Ranking antibody Fv variants against a DUF1573 protein

The target is a DUF1573 domain-containing protein from Bacteroidota.

Target sequence: MKKLLFTLSLLGLLLSAGLSHGQNVVPVASASPAKAAVINFKATTHDFGKIKMGAPVTAEFTFTNTGNAPLSITSVAPSCGCTVSSYTQEPVLPGKKGFIKATYNAKNPGVFNKSIAVTANTTAQNMQLFIKGEVVN

Starting VH and VL, each numbered sequentially along its chain: VH: EVQLVQSGAEVKKPGSSVKVSCKASGGSFSSRYYSWVRQAPGQGLEWMGVILPIIDETNYAQKFQGRVTITADESTSTAYMELSSLRSEDTAVYYCARRAYGTRALAYWGQGTLVTVSS VL: NFMLTQPHSVSESPGKTVTISCTRSSGSIGNNKVQWYQQRPGSAPTTVIYEDTNRPSGVPDRFSGSIDSSSNSASLTISGLKTEDEADYYCQSNDNSPFNMVFGGGTKLTVL

Modelled complex:
């Protein structure tokens, strides 16, 4: 039976990888931060308040890449009644901004709360945006 | 001016693999989407997959999942498509194509690479 | 997971107008932009319409694109047909991802 063991990284002057039973080397905390894209939305909920039935409304969600690697949105999935009319499809470099625009059709009267599921090349999971309000006559 | 230049025609036997190259010039390489599209004789365009080199992210059409591998070499500005387990039905012209910045349109096309699979 | 359906062929005389349809099987045609490509025999495709209605530089204004939400379709219209317009035409669209696309089956346009 083959055993897989995880070994700690060693000091850069002495690099060794292998299967070991109890041989310890004091790790040196010299590793660079892992490269990662980080999506940071200015706001994740947009409240339209009261809106007129039959008049579509659009919200823009602005984000910044606060990570140290290029960021790409790989999927946007709105719930029923909500569409994503446009979003930044090109890579967003560290420190740069992007956007997602969502439109609600306002066809049904009453209170609404619709979600947009966002996936990107980040470690974050369950990224969701919300649009809400109340359609009145 | 953006140009995409592909490797030359190939003749392959069933069961083998082919790797087609696509060298890009005249613009940024790694931050652009490169698609592979094939066309069998007398047939339509068929999207195979895409790569975004800067994040090394790929997606493949379900039909080719498990047989196609799309890669990129940033140092040579070259995208590659490898199709394995070739069959006679894989005889086609294989195109690489790049999106125009800011649109979903494939604005730049390579000249095409004919791959013939015959015994 | 959707399909784009085009007529297999259309034909028309020089000087006339032809319309090529592109019908989406699921999801709204209006939710994702439609592109149109022209392909002459032996050549790579070229873009004639992008993002539903826009013409690239160098494409004559007799080429136009439109969207019909009620039939869930896009159309390419070529007015003042010329013999040089004889080609295959493909529509193309996407889903919610920049990492996916679908082509229509293609339409062979014969001029005269």
């Amino acid at each position: 039976m083959k055993k897989l063991l995880f070994t700690l990284s060693l000091l850069g002057l002495l690099l060794s990888a292998g299967l070991s039973h109890g041989q310890n080397v004091v790790p040196v905390a010299s590793a660079s931060p892992a490269k990662a894209a980080v999506i940071n939305f200015k706001a994740t909920t947009h409240d339209f308040g009261k809106i007129k039935m039959g008049a579509p409304v659009t919200a823009e969600f602005t984000f910044t890449n606060t990570g140290n690697a290029p960021l790409s949105i790989t999927s946007v999935a709105p719930s029923c009644g909500c569409t994503v009319s446009s979003y930044t499809q090109e890579p967003v470099l560290p420190g740069k901004k992007g956007f997602i625009k969502a439109t609600y059709n306002a066809k049904n009267p009453g209170v609404f709360n619709k979600s947009i599921a966002v996936t990107a090349n980040t470690t974050a999971q369950n990224m969701q945006l919300f649009i809400k309000g109340e359609v009145v006559n | 001016e953006v140009q995409l230049v592909q490797s030359g025609a190939e003749v392959k036997k069933p069961g083998s693999s082919v790797k087609v190259s696509c060298k890009a010039s005249g613009g940024s390489f790694s931050s652009r989407y490169y698609s592979w599209v094939r066309q069998a004789p007398g047939q339509g365009l068929e999207w195979m997959g895409v790569i975004l080199p800067i994040i090394d992210e790929t997606n493949y059409a379900q039909k080719f999942q498990g047989r196609v591998t799309i890669t990129a070499d940033e140092s040579t500005s070259t995208a590659y498509m490898e199709l394995s387990s070739l069959r006679s039905e894989d005889t086609a012209v294989y195109y690489c194509a790049r999106r125009a910045y800011g649109t979903r349109a494939l604005a730049y096309w390579g000249q095409g690479t004919l791959v013939t699979v015959s015994s | 997971n959707f399909m784009l359906t085009q007529p297999h062929s259309v034909s028309e005389s020089p000087g006339k107008t032809v319309t090529i349809s592109c019908t989406r099987s699921s999801g709204s045609i209006g939710n994702n932009k439609v592109q149109w490509y022209q392909q002459r025999p032996g050549s790579a495709p070229t873009t004639v319409i992008y993002e539903d209605t826009n013409r690239p530089s160098g494409v004559p204004d007799r080429f136009s694109g439109s969207i019909d939400s009620s039939s869930n379709s896009a159309s390419l219209t070529i007015s003042g047909l010329k013999t040089e317009d004889e080609a295959d035409y493909y529509c193309q669209s996407n889903d919610n991802s920049p990492f996916n696309m679908v082509f229509g089956g293609g339409t062979k346009l014969t001029v005269l």

The structures and binding effects here are all computed predictions, and none was measured.

1. Problem: Does VL N96Y compromise binding relative to the starting design? Solution: No, it is a predicted improvement and becomes the baseline. In CDR-L3, the asparagine lies against target V76 and hydrogen-bonds to its backbone. Tyrosine gives up that bonding in this model but covers target V76, P78 and V84, while its backbone still bonds to target Y87. The broad ring plausibly suits this nonpolar patch on the target's strands.

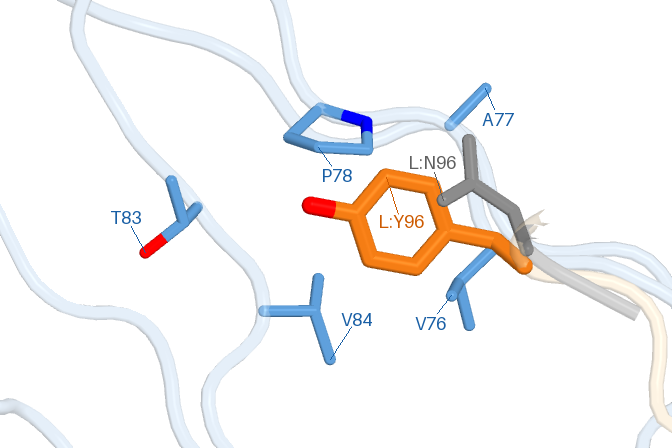
VL N96Y with target V76, A77, P78, T83 and V84, showing the old side chain in gray, the new one in orange and target residues in blue. Each close-up shows one of several predicted models, with close polar atoms joined by dashes; a bond that most other predictions lack is treated as absent in the text.

2. Problem: Suppose we are deciding whether to order VL Y96H. Does it bind better or worse than the baseline? Solution: Worse; predicted binding drops, so tyrosine stays. Histidine hydrogen-bonds to the backbone of target V76 and touches A77 and P78, but leaves V84. Elsewhere, VH R99 gains a salt bridge with target E90. These polar gains apparently do not make up for replacing tyrosine with a smaller, more polar ring.

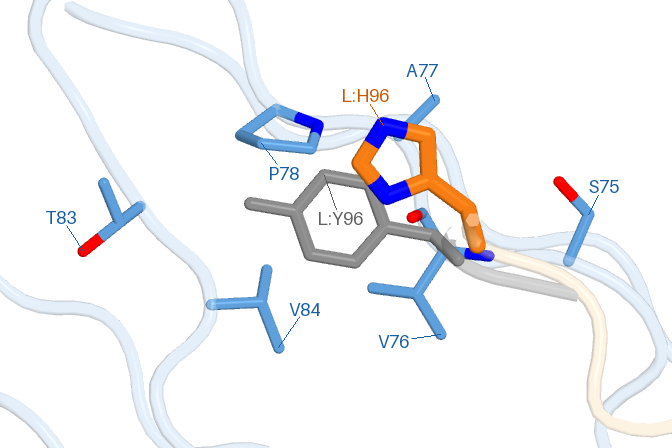
VL Y96H with target S75, V76, A77, P78, T83 and V84.

3. Problem: Does VL F99T help or hurt? Solution: It is predicted to hurt and is set aside. This CDR-L3 phenylalanine rests on target T74, whereas threonine finds no lasting partner, probably because it is too short. Hydrogen bonds also shift elsewhere: VH Y33 loses its bond to target Q89, VH R99 switches to that residue's backbone, and VH E57 gains a bond to target S72.

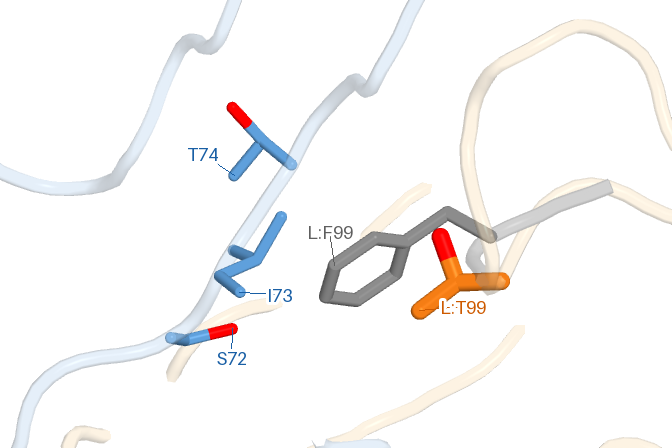
VL F99T with target S72, I73 and T74.

4. Problem: How does VL N31S affect the thermodynamic favourability of binding? Solution: It goes down in the prediction, and asparagine stays. Both residues only graze target T83 and V84 from CDR-L1, so their own contacts do not explain the drop. Nearby, VL Y96 trades target V84 for A77 and gains a backbone hydrogen bond with target V76.

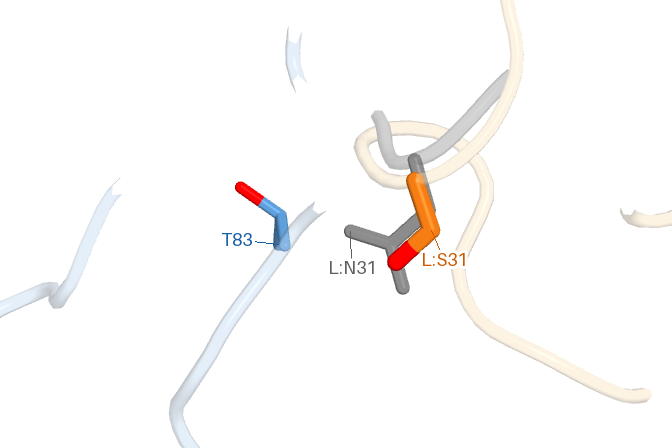
VL N31S with target T83.

5. Problem: What happens to binding when the binder carries VH I54L? Solution: Predicted binding stays about level, and the baseline keeps isoleucine. Either side chain in CDR-H2 sits against target P70 and P91, although some contacts shift elsewhere. These loop prolines seem content with either of two similarly sized aliphatic shapes.

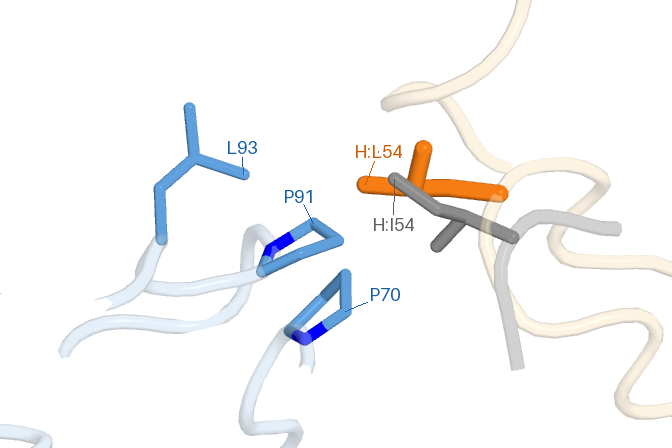
VH I54L with target P70, P91 and L93.

6. Problem: Does VH E57I compromise binding relative to the baseline? Solution: No, modelled binding improves, and the mutation is carried forward. The CDR-H2 glutamate has no stable target contact, while isoleucine brushes target N121. VL N31 and Y96 gain hydrogen bonds to the backbones of target V84 and V76, respectively, although VH R104 loses its bond to target Q89 and VL Y96 leaves target V84. One possible benefit is the removal of an unpaired charge from the edge of the interface.

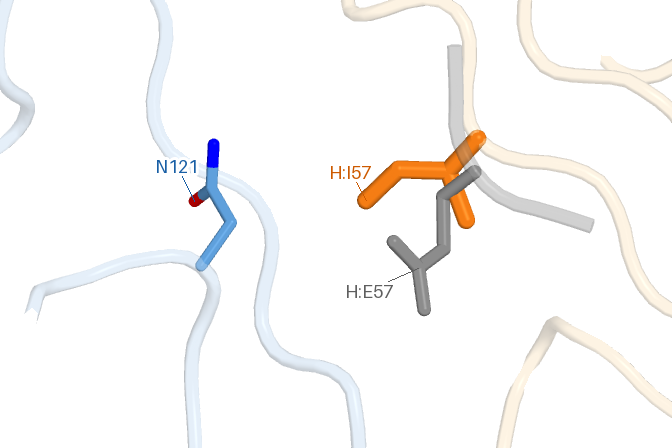
VH E57I with target N121.

7. Problem: We are considering an order for VL F99H. Does it bind better or worse than the baseline? Solution: Worse; computed binding falls, and phenylalanine stays. Histidine still lies against target T74, and no lost contact accounts for the result. Taken with the threonine variant, this suggests that the position prefers a large nonpolar face, which a polar ring supplies less well.

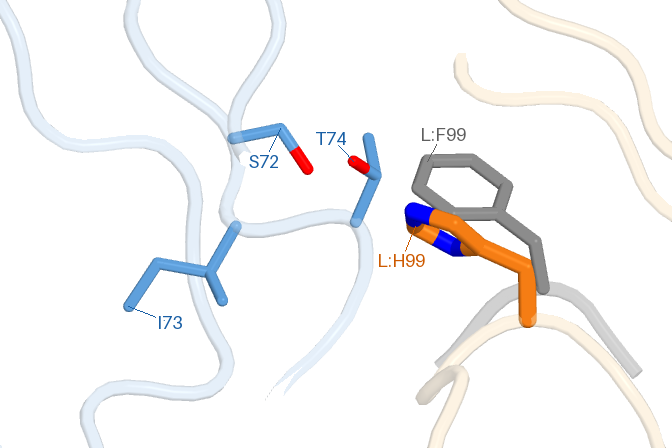
VL F99H with target S72, I73 and T74.

8. Problem: Does VL S97F help or hurt? Solution: It hurts predicted binding badly and is dropped. The CDR-L3 serine hydrogen-bonds to the backbone of target T74. Phenylalanine cannot make that side-chain bond and only skims target S75. VL P98 also loses its packing against target T74, and VL N31 its bond to target V84. A bulky ring in place of a small hydroxyl group probably disturbs how the loop sits against the strand.

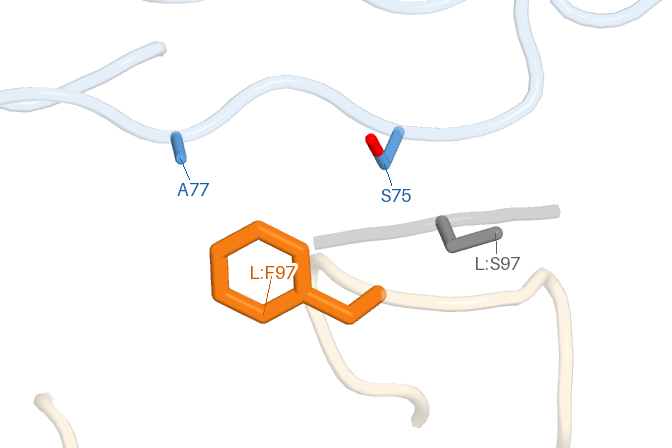
VL S97F with target S75 and A77, with the old binder superimposed on the new pose.

9. Problem: How is the thermodynamic favourability of binding affected by VL S97L? Solution: It falls steeply in the model, so serine remains. Leucine also forfeits the bond to the backbone of target T74, leaving only a glancing contact with that residue. The bonds from VL N31 to target V84 and from VL Y96 to target V76 disappear too. Both replacements point to a need for a small hydrogen-bonding residue, though neither separates the cost of added bulk from that of the missing hydroxyl.

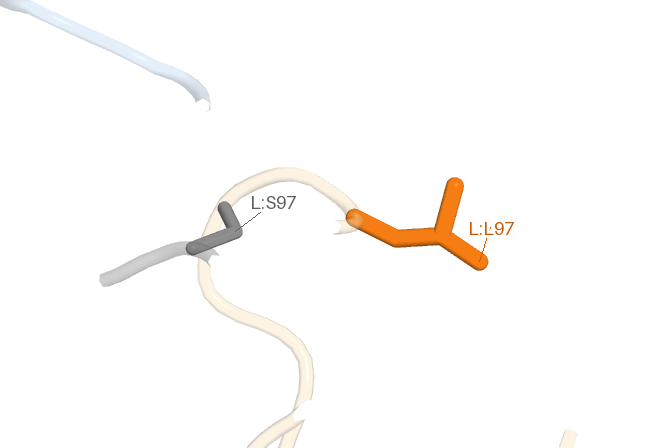
VL S97L, with the old binder superimposed on the new pose and no target residue near enough to draw.

10. Problem: What happens to binding when the binder carries VL G30L? Solution: Binding is expected to improve, and this variant becomes the baseline. Glycine and leucine both make only marginal contact with target T83, so the contacts leave the gain unexplained. Leucine might restrict the flexibility of CDR-L1, but that is conjecture.

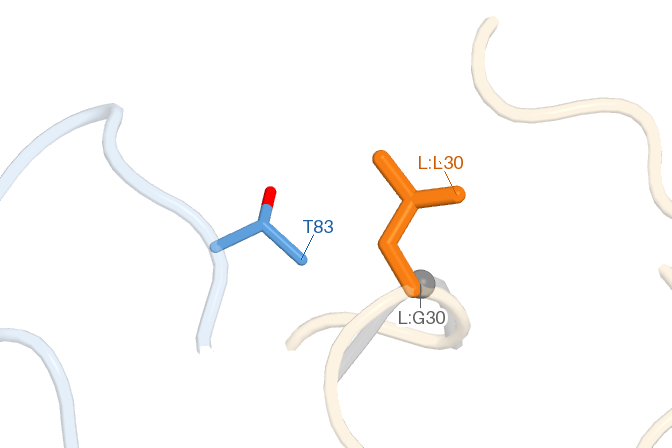
VL G30L with target T83.

11. Problem: Does VL K33A compromise binding relative to the baseline? Solution: Yes, it is predicted to, and lysine is kept. From CDR-L1, the lysine hydrogen-bonds to the backbone of target S85, while alanine makes no persistent contact. A long side chain ending in a hydrogen-bond donor seems suited to reaching this strand, and alanine offers neither the length nor the donor.

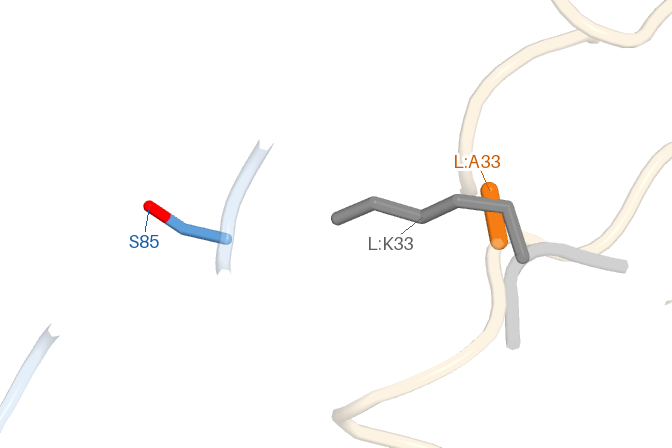
VL K33A with target S85.

12. Problem: If we order VH Y101K, should we expect better or worse binding than the baseline? Solution: Worse; predicted binding drops, and tyrosine stays. Both residues lie against target E90 from CDR-H3, but lysine forms no salt bridge despite its opposite charge. VH R104 gains a hydrogen bond to target Y87, while VL N31 loses contact with target P78. The flat ring may provide a better packing surface than a flexible charged chain.

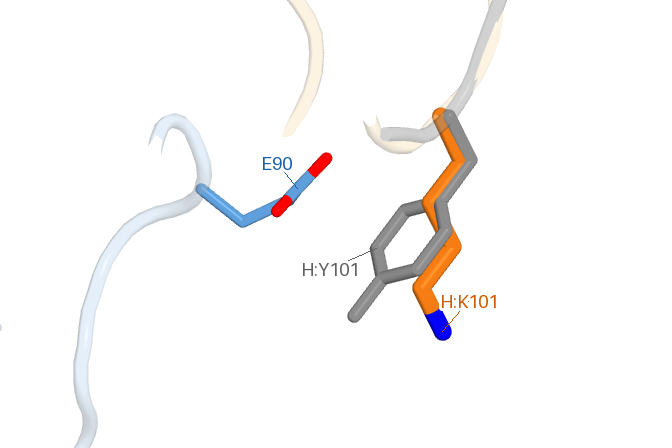
VH Y101K with target E90.

13. Problem: Does VL P98G help or hurt? Solution: It is computed to hurt severely, so proline is retained. The proline nestles against target T74 and Y87. The glycine variant cannot be placed reliably on the target, so its contacts are unknown. Glycine removes both the ring's packing surface and its restraint on the backbone, and either loss could unsettle CDR-L3.

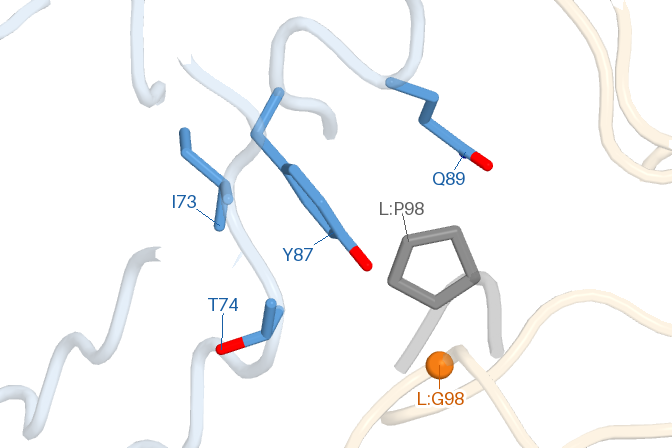
VL P98G with target I73, T74, Y87 and Q89, with the variant superimposed on the earlier design's pose.

14. Problem: How does VH S31M affect the thermodynamic favourability of binding? Solution: It goes up in the prediction, and methionine joins the baseline. The CDR-H1 serine scarcely reaches target P91, whereas methionine settles against both P91 and L93. Its longer, nonpolar side chain probably covers a hydrophobic part of this target loop that serine leaves exposed.

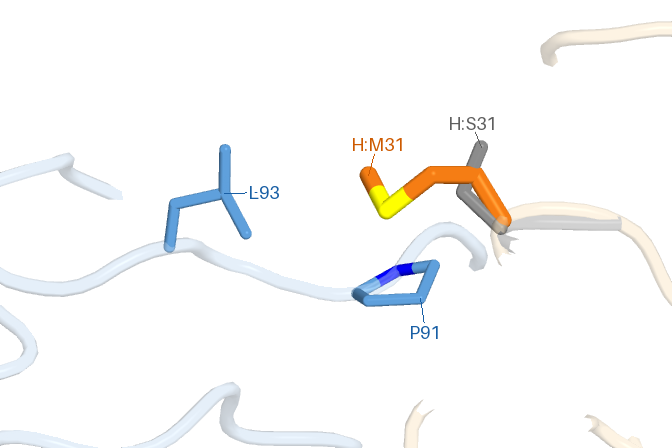
VH S31M with target P91 and L93.

15. Problem: What happens to binding when the binder carries VH I57E? Solution: Modelled binding deteriorates, and isoleucine stays. Restoring glutamate removes light contacts with target T74 and N121, and VL K33 loses its bond to the backbone of target S85. This agrees with variant 6: in both backgrounds, a nonpolar residue seems to fit here better than an acid.

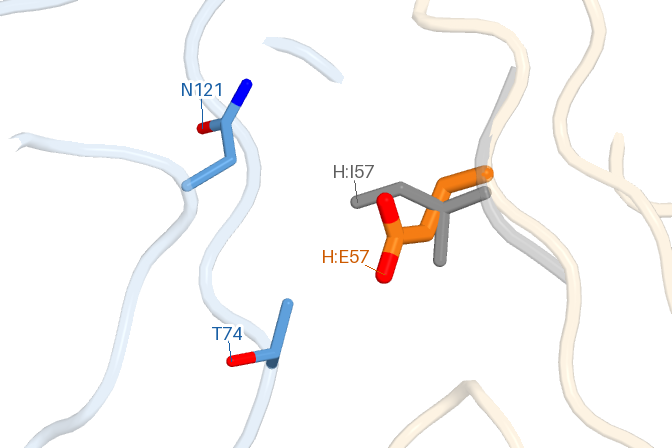
VH I57E with target T74 and N121.

16. Problem: Does VL Y96F compromise binding relative to the baseline? Solution: Yes, predicted binding weakens, so tyrosine is kept. Phenylalanine preserves the packing against target V76, A77 and P78 and the backbone pairing with V76. However, the bond from its own backbone to target S75 is lost, as is the contact between VL N31 and target P78. The tyrosine hydroxyl has no evident bonding partner on the target, so it may act indirectly, perhaps by positioning the ring and loop.

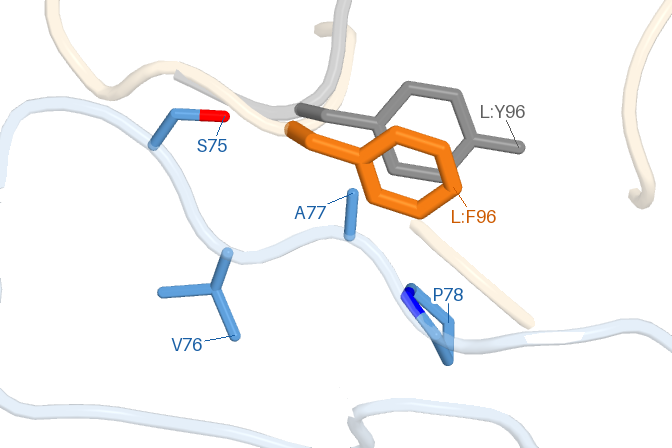
VL Y96F with target S75, V76, A77 and P78.

The best design overall is variant 14, which carries VH S31M/E57I and VL G30L/N96Y. It is predicted to bind far better than the starting design, and its interface is modelled with confidence.

Final VH and VL: VH: EVQLVQSGAEVKKPGSSVKVSCKASGGSFSMRYYSWVRQAPGQGLEWMGVILPIIDITNYAQKFQGRVTITADESTSTAYMELSSLRSEDTAVYYCARRAYGTRALAYWGQGTLVTVSS VL: NFMLTQPHSVSESPGKTVTISCTRSSGSILNNKVQWYQQRPGSAPTTVIYEDTNRPSGVPDRFSGSIDSSSNSASLTISGLKTEDEADYYCQSNDYSPFNMVFGGGTKLTVL

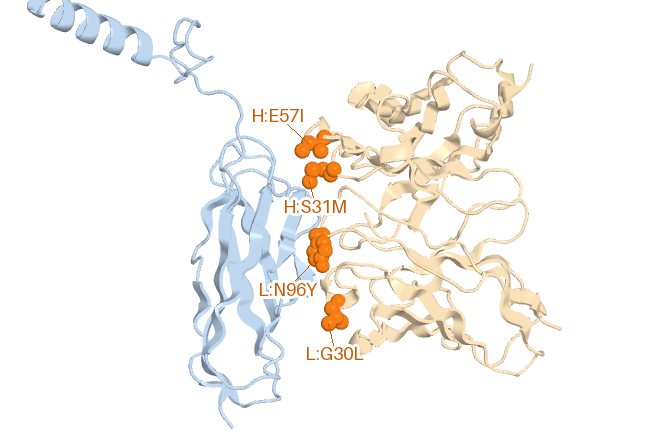
The whole final complex, with the target in pale blue, the binder in pale orange and the side chains that differ from the start as orange spheres.

What, then, does this target want from a binder? Along its strands, the predictions favour a closely fitted CDR-L3. That means tyrosine at VL 96 over target V76, A77 and P78, a small serine at VL 97 bonding to the backbone of target T74, proline at VL 98 against target T74 and Y87, and phenylalanine at VL 99 on target T74. Beside this loop, the polar side chains of VL N31 and K33 bond to the backbones of target V84 and S85. Leucine is preferred to glycine at VL 30, for reasons that remain unclear.

On the target's loops, the predictions largely favour nonpolar packing from VH: methionine at VH 31 against target P91 and L93, isoleucine or leucine at VH 54 against target P70 and P91, isoleucine at VH 57 near target N121, and the tyrosine ring at VH 101 against target E90. VH L52 and I55 add to the packing on the prolines, while VH Y33, R99, G102 and R104 engage target Q89 and E90, although no variant tests these positions.

Above all, the predictions argue against bulky nonpolar residues at VL 97 and glycine at VL 98. They also disfavour asparagine, histidine or phenylalanine at VL 96, smaller polar residues at VL 99, shortened side chains at VL 31 and 33, glutamate at VH 57 and lysine at VH 101.